Nanobody substitutions at a helical surface of HosA

A glutamate projecting from a helix marks this site on HosA, a transcriptional regulator from Escherichia coli. In the starting complex, hydroxyl groups from CDR2 of a 121-residue nanobody converged on its carboxylate, next to a nonpolar stretch of alanine, isoleucine and proline. All structures described here were computed, and the binding outcomes are predictions drawn from them rather than measurements.

Target sequence: MALRNKAFHQLRQLFQQHTARWQHELPDLTKPQYAVMRAIADKPGIEQVALIEAAVSTKATLAEMLARMENRGLVRREHDAADKRRRFVWLTAEGEKVLAAAIPIGDSVDEEFLGRLSAEEQELFMQLVRKMMNT

Starting nanobody: QVQLQESGGGLVQPGGSLRLSCAASGFTEPPILMSWVRQAPGEGREWVSTISWYSGGTYYADSVEGRFTIARDNVKNTLYLLMDSLKSDDTAVYYCARATGSGGDESDKYWGQGTQVTVSS

Here is the predicted structure of the unmutated complex.
């Protein structure tokens, strides 16, 4: 059985190529950090646990990521006044600037790969991905 | 059904000024970050400036800081880019874009049709 012909082996190779291009163009911001920052920008003050979905990660991994981003001055967190176990997350001014600068670069990396497809192929690709995800 | 329409570009001499406008419509929620992005012939897209509707913060690429000013008019739902001290390197098509995404493919629109700025002697 030739592993190189397996669909999910090839998908892993595609993701690795995309990650390599991402790190070349945005060395200071990982793809999960970027996704989390976009989710925070969409909903300033979002509860920390709600970011697990955006990060596509575990609760513990997200907490470590947010702590590192906070140490970099990209986010700030506050406890809920009524329940101090609940945390809410905002972008700082530096976080907003870093995200704003990153968006066109990240989109250009995506377009580098998606642009190899026609518009019809891109639509079909997204339909097939959603179908495999049962969504 | 988000629509962004840029205008105000043109031909200008080095050192000149222009004011770009971006009329925004069709948002079901207020935009949180709005940006100007430019693309010169044969080049990738370059971030120019962003304003946060949430915080009111304004941010600029190093190449334009001190020369360009981003502003908004909340009554008209319009984004502006005031460009002073223009250089030949500023020649590009300028796009306004919503900097944050939502669900669905069309929610991440970066562009209208753009407006051409040409700086030449």
């Amino acid at each position: 059985m030739a592993l190189r012909n397996k669909a999910f082996h090839q998908l892993r190779q595609l993701f690795q190529q995309h990650t390599a291009r991402w790190q070349h163009e945005l060395p200071d911001l990982t793809k999960p950090q970027y996704a989390v920052m976009r989710a925070i920008a969409d909903k300033p003050g979002i509860e920390q646990v709600a970011l697990i979905e955006a990060a596509v990660s575990t609760k513990a991994t997200l907490a470590e990521m947010l702590a590192r981003m906070e140490n970099r001055g990209l986010v700030r967190r506050e406890h809920d006044a009524a329940d101090k176990r609940r945390r809410f997350v905002w972008l700082t001014a530096e976080g907003e600037k870093v995200l704003a600068a990153a968006i066109p670069i990240g989109d250009s990396v995506d377009e580098e790969f998606l642009g190899r497809l026609s518009a019809e192929e891109q639509e079909l690709f997204m339909q097939l991905v959603r179908k495999m995800m049962n969504t | 059904q988000v629509q962004l329409q840029e205008s105000g570009g043109g031909l200008v001499q080095p050192g000149g000024s222009l004011r770009l406008s971006c009329a925004a419509s069709g948002f079901t929620e207020p935009p949180i970050l709005m940006s100007w992005v430019r693309q010169a012939p044969g080049e990738g897209r370059e971030w120019v400036s962003t304003i946060s509707w949430y915080s009111g913060g304004t941010y600029y690429a190093d190449s334009v800081e001190g020369r360009f000013t981003i502003a908004r008019d909340n009554v008209k739902n319009t984004l502006y880019l005031l460009m002073d001290s223009l250089k030949s390197d500023d020649t590009a098509v300028y796009y306004c874009a919503r900097a944050t995404g939502s669900g669905g493919d069309e929610s991440d629109k970066y562009w209208g049709q753009g407006t051409q700025v040409t700086v030449s002697s």

Numbering runs sequentially along each chain and follows no antibody scheme. Initially, binder S52, S55 and Y59 hydrogen-bonded to that glutamate, target E96. Binder W47 covered target A100, A101 and P104, binder I32 lay against target A41, and binder R45 formed a salt bridge with target E111. Each trial altered the baseline, meaning the best nanobody up to that point, and was compared with it.

In trial 1, with D105W and Y110V present in CDR3, predicted binding was diminished. The new tryptophan reached target L114, Q122 and M126, whereas the aspartate had no stable partner. The valine, however, lost the tyrosine's packing against target I103 and D107. That loss may have outweighed the added surface, although the substitutions were not tested separately. Neither was kept.

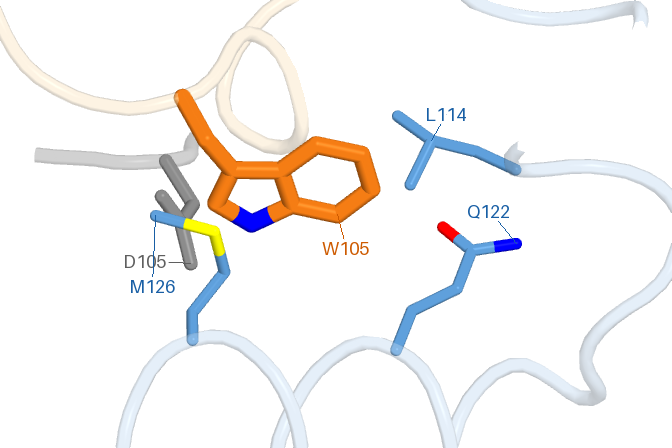
D105W is shown near target L114, Q122 and M126, with the old binder overlaid on the new pose, the old side chain gray, the new one orange and target residues blue. In every panel, a dashed line is a polar contact in that particular model; a bond that most other predictions lack is treated as absent in the text.

Trial 2 combined Y59D in CDR2 with G101R in CDR3 and was predicted to be strongly affinity-lowering. Binder Y59 had rested on target A93, E96 and K97, while G101 had only grazed target R38 and D42. The variant could not be placed reliably, so its contacts are unknown. Replacing a hydrogen-bonding ring with a negative charge beside target E96 was a plausible cause, but the bulky arginine may also have interfered. Both were discarded.

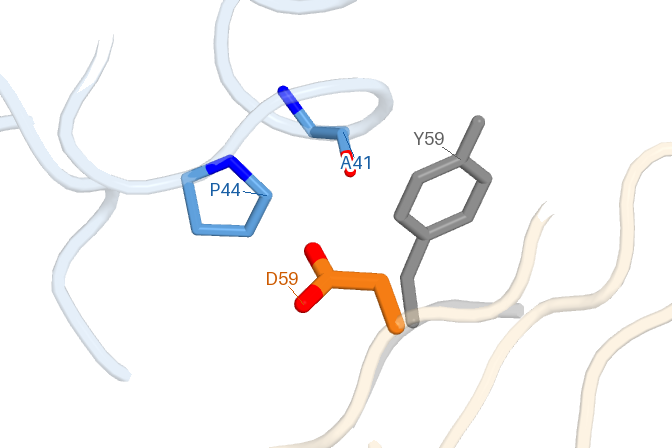
Y59D is shown with target A41 and P44, with the old binder overlaid on the new pose.

With S52F in CDR2 and D105S in CDR3 installed in trial 3, the nanobody was predicted to be a superior binder. Position 52 exchanged its hydrogen bond to target E96 for packing against A41, E96, L99 and A100, a largely nonpolar surface suited to a phenyl ring. As the pose shifted, binder L33 met target I103, binder D62 paired with target K97, and binder Y54 left target W90. Position 105 had no lasting contact in either form, making F52 the likelier, though unproven, contributor. Both substitutions entered the baseline.

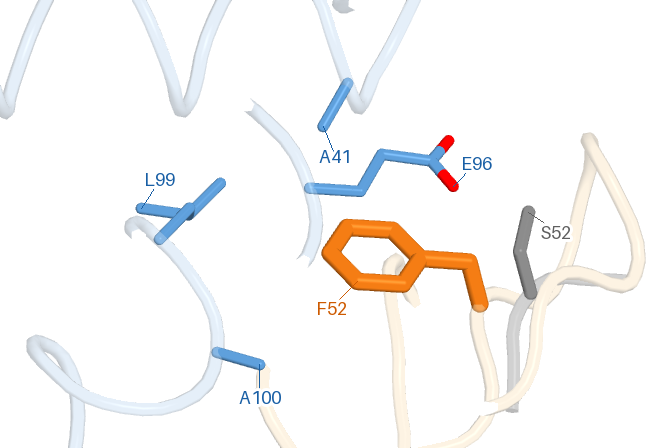
S52F is shown with target A41, E96, L99 and A100.

In trial 4, Y54S in CDR2 made for essentially unchanged predicted binding. The tyrosine had lain against target D42 and P44, whereas serine only brushed P44. Binder S107 gained a hydrogen bond to target R38, and binder F52 lost contact with target A41. The ring at 54 thus seemed dispensable, but the baseline was retained.

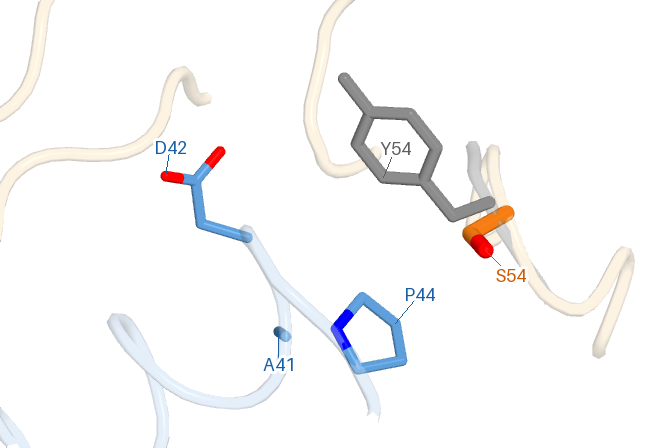
Y54S is shown with target A41, D42 and P44.

The trial 5 mutant, carrying Y54D and the CDR3 substitution E106Y, was expected to bind more tightly than the baseline. Binder D54 kept the contact with target P44 but not with D42, and binder F52 again left target A41. Neither glutamate nor tyrosine at 106 engaged the target consistently, so the contacts did not explain the gain. The pair was carried forward.

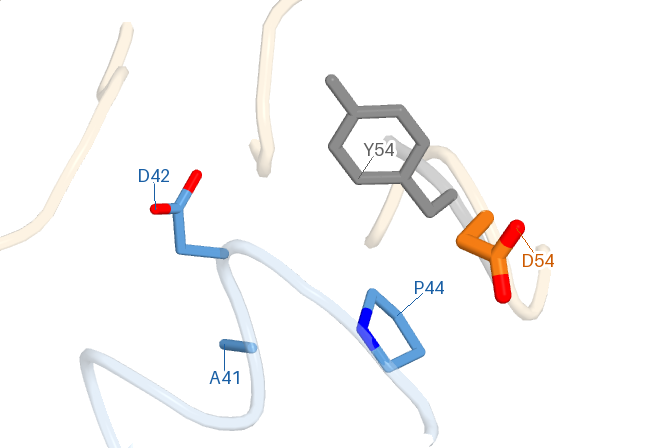
Y54D is shown with target A41, D42 and P44.

Trial 6, Y59H, was classified as about neutral for predicted affinity. Like tyrosine, histidine lay against target A93, E96 and K97 and hydrogen-bonded to E96, suggesting that either ring with a hydrogen-bond donor could serve. Elsewhere, binder Y106 reached target L114, binder K109 approached the similarly charged target R38, and binder W47 lost target P104. The baseline kept Y59.

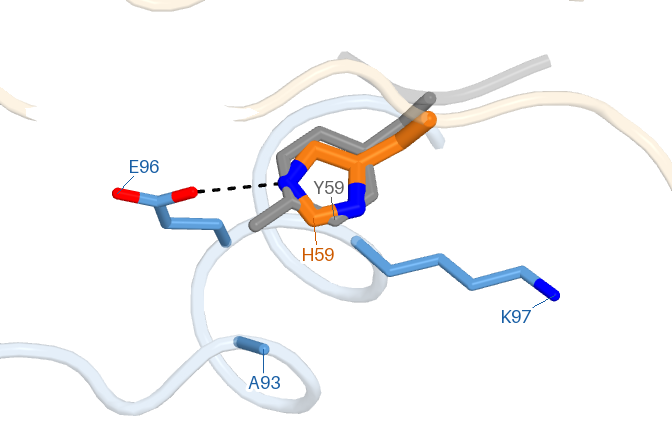
Y59H is shown with target A93, E96 and K97.

In the presence of D54S and the CDR3 substitution S102G, in trial 7, modelled binding appeared largely unaffected. Serine at 54 made only marginal contact with target P44, where aspartate had packed, and position 102 skimmed target D42 in both forms. Binder Y106 settled against target L114, Q122 and M126, while the salt bridge from binder K109 to target D107 disappeared. Neither substitution was adopted.

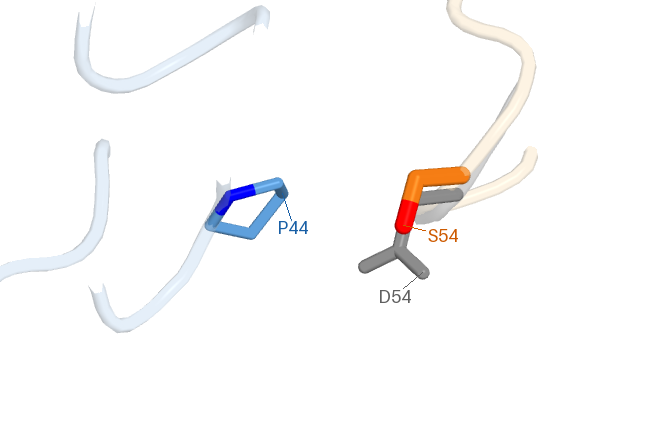
D54S is shown with target P44.

The trial 8 variant, F52K with K109I in CDR3, was predicted to be affinity-lowering. Lysine at 52 gave up the ring's packing on target E96, L99 and A100 and scarcely reached E96, despite their opposite charges. Isoleucine at 109 still touched target D107 but could not form the salt bridge. The pose shifted, and binder I32 and W47 lost contacts. Lysine probably suited the nonpolar patch poorly, although either substitution could have contributed, and both were dropped.

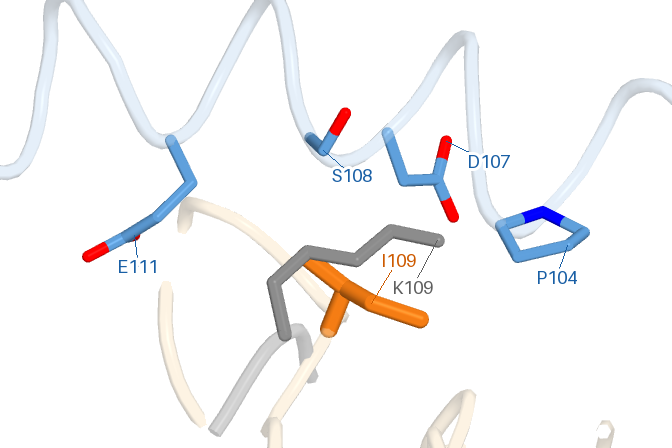
K109I is shown with target P104, D107, S108 and E111, with the old binder overlaid on the new pose.

With G57Y in CDR2 and Y106W installed in trial 9, the nanobody was predicted to be an inferior binder. Tyrosine at 57 engaged target E96 as faintly as glycine had. Binder W106, replacing a tyrosine with no settled partner, packed against target R38, A41 and D42 and hydrogen-bonded with R38. In the altered pose, however, binder F52 left target L99 and A100, and binder D54 left target P44. The new contacts may not have repaid this loss of CDR2 packing. The baseline stood.

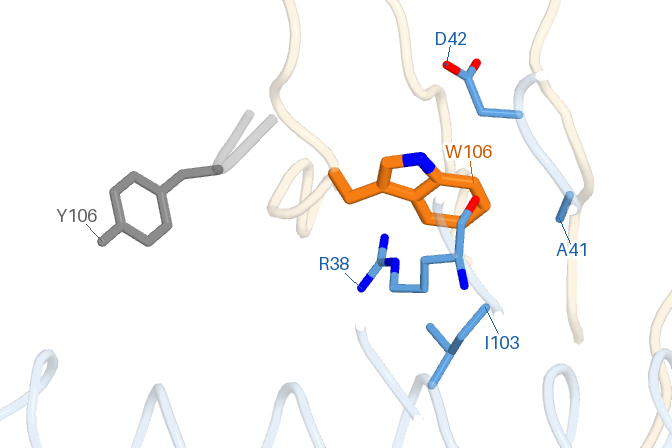
Y106W is shown with target R38, A41, D42 and I103, with the old binder overlaid on the new pose.

In trial 10, I32L in CDR1 together with D54F made for a far worse predicted binder. Leucine retained isoleucine's contacts with target A41 and D42, and phenylalanine touched target D42 as well as P44. Yet the nanobody moved, and framework residue W47 came away from target A100, A101 and P104. Uncovering this nonpolar patch was a likely cost, though it could not be assigned to either substitution. Neither was retained.

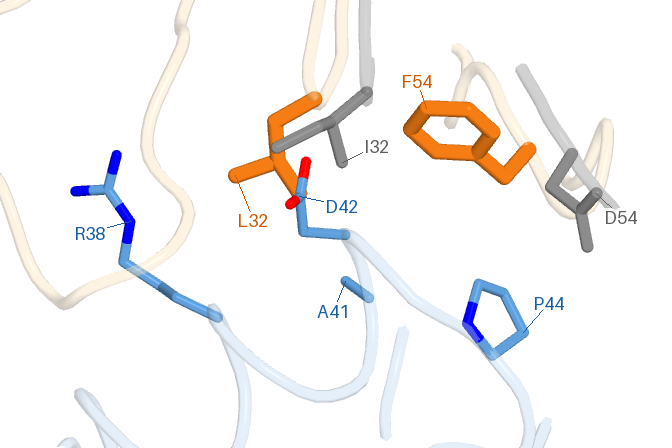
I32L and D54F are shown with target R38, A41, D42 and P44.

The trial 11 mutant, D108Y in CDR3, was expected to bind more tightly than the baseline. The aspartate had no stable contact, whereas tyrosine packed against target I103 and P104, and its backbone hydrogen-bonded to target D107. With the accompanying change of pose, binder Y106 met target E111 and L114 and hydrogen-bonded to E111, although binder K109 lost its salt bridge. The substitution probably helped by covering nonpolar surface and removing a negative charge near an acidic stretch of helix. It joined the baseline.

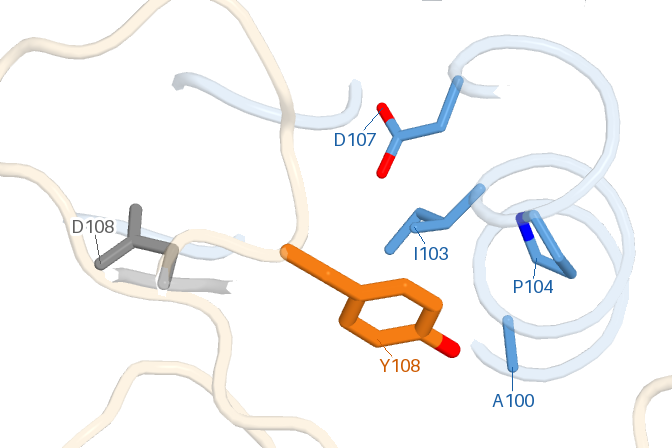
D108Y is shown with target A100, I103, P104 and D107, with the old binder overlaid on the new pose.

Trial 12, Y106H, was classified as reducing predicted affinity. Tyrosine had stretched along target D107, D110, E111 and L114, while histidine made only a backbone hydrogen bond to target R38. The neighbouring binder S107 also lost its hydrogen bonds to target Y34, R38 and D107. New backbone bonds from binder G103 and S105 to target D42 and R38 apparently did not compensate, and Y106 was kept.

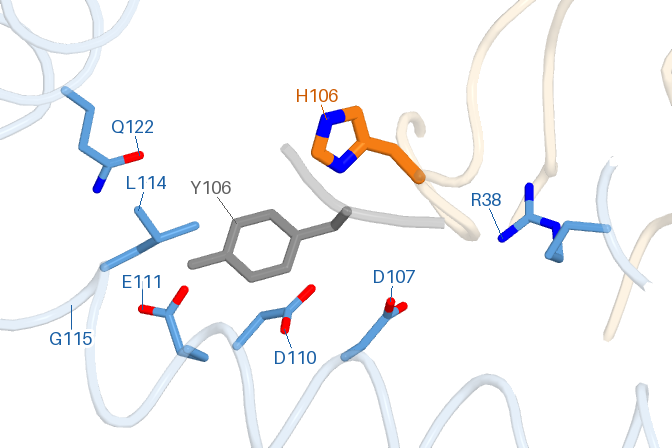
Y106H is shown with target R38, D107, D110, E111, L114, G115 and Q122.

In trial 13, with Y106W present alone, computed binding appeared about the same. Tryptophan also abandoned the tyrosine's contacts, and in the shifted pose binder S107 lost its bonds to target Y34 and R38. Unlike histidine, however, it packed against target R38 and I103 in addition to hydrogen-bonding with R38. This alternative surface for the larger ring may have offset the losses. The baseline was unchanged.

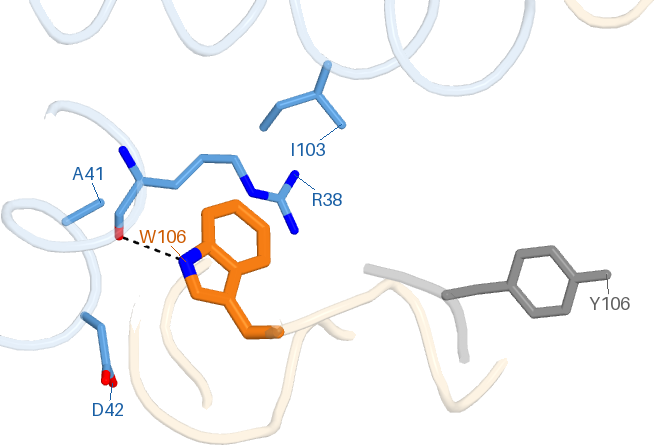
Y106W is shown beside target R38, A41, D42 and I103, with the old binder overlaid on the new pose.

The trial 14 variant, S107G in CDR3, was predicted to be affinity-lowering. Serine had hydrogen-bonded to target Y34 and R38, touched I103 and bonded through its backbone to target D107. Glycine made only a backbone bond to R38, and binder Y106 left target D110 and E111 for Y34 and A35. Losing the hydroxyl, perhaps together with added flexibility, probably unsettled the loop. S107 was retained.

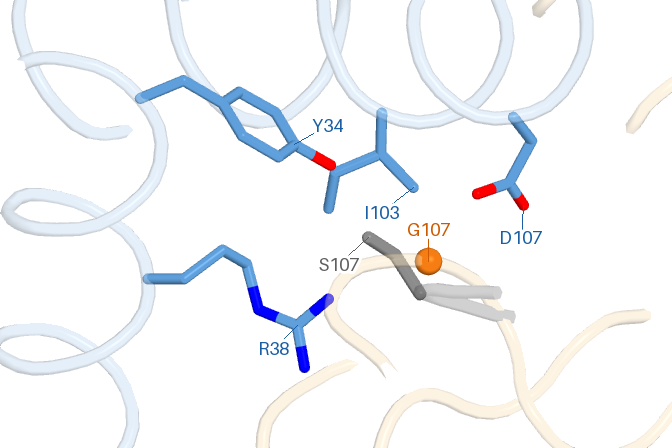
S107G is shown with target Y34, R38, I103 and D107.

The best design overall was that of trial 11, which carried S52F, Y54D, D105S, E106Y and D108Y. Its interface was modelled with confidence, and its predicted binding ranked far above that of the starting nanobody.

Final sequence: QVQLQESGGGLVQPGGSLRLSCAASGFTEPPILMSWVRQAPGEGREWVSTIFWDSGGTYYADSVEGRFTIARDNVKNTLYLLMDSLKSDDTAVYYCARATGSGGSYSYKYWGQGTQVTVSS

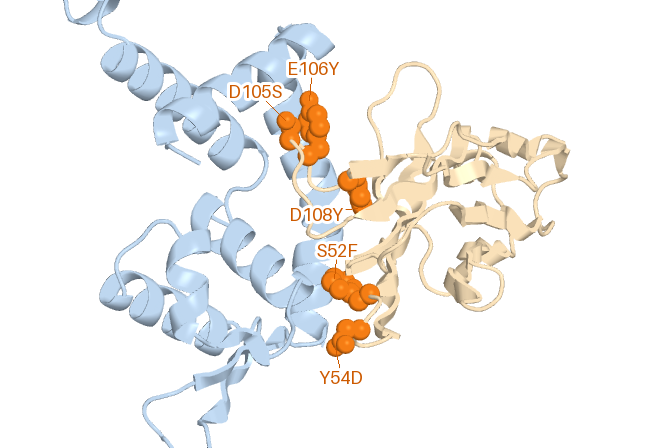
The whole final complex is shown with the target pale blue, the binder pale orange and the side chains that differ from the start as orange spheres.

Taken together, the predictions favored nonpolar coverage of target L99, A100, A101, I103 and P104, supplied by aromatic side chains at binder 47, 52 and 108 with support from L33 and T50. Around this patch, the preferred design placed binder I32 against target A41 and D42, binder S55 and a hydrogen-bonding ring at 59 (tyrosine or histidine) against target E96, and the acidic binder D62 and E65 against target K97. In CDR3, the predictions favored serine at 107, facing target Y34 and R38, and tyrosine or tryptophan over histidine at 106. Position 54 tolerated small polar residues. Glycine at 107 was disfavored, as were the paired substitutions that put lysine at 52, aspartate at 59 or valine at 110, and those that added bulk while drawing W47 or F52 off the nonpolar patch.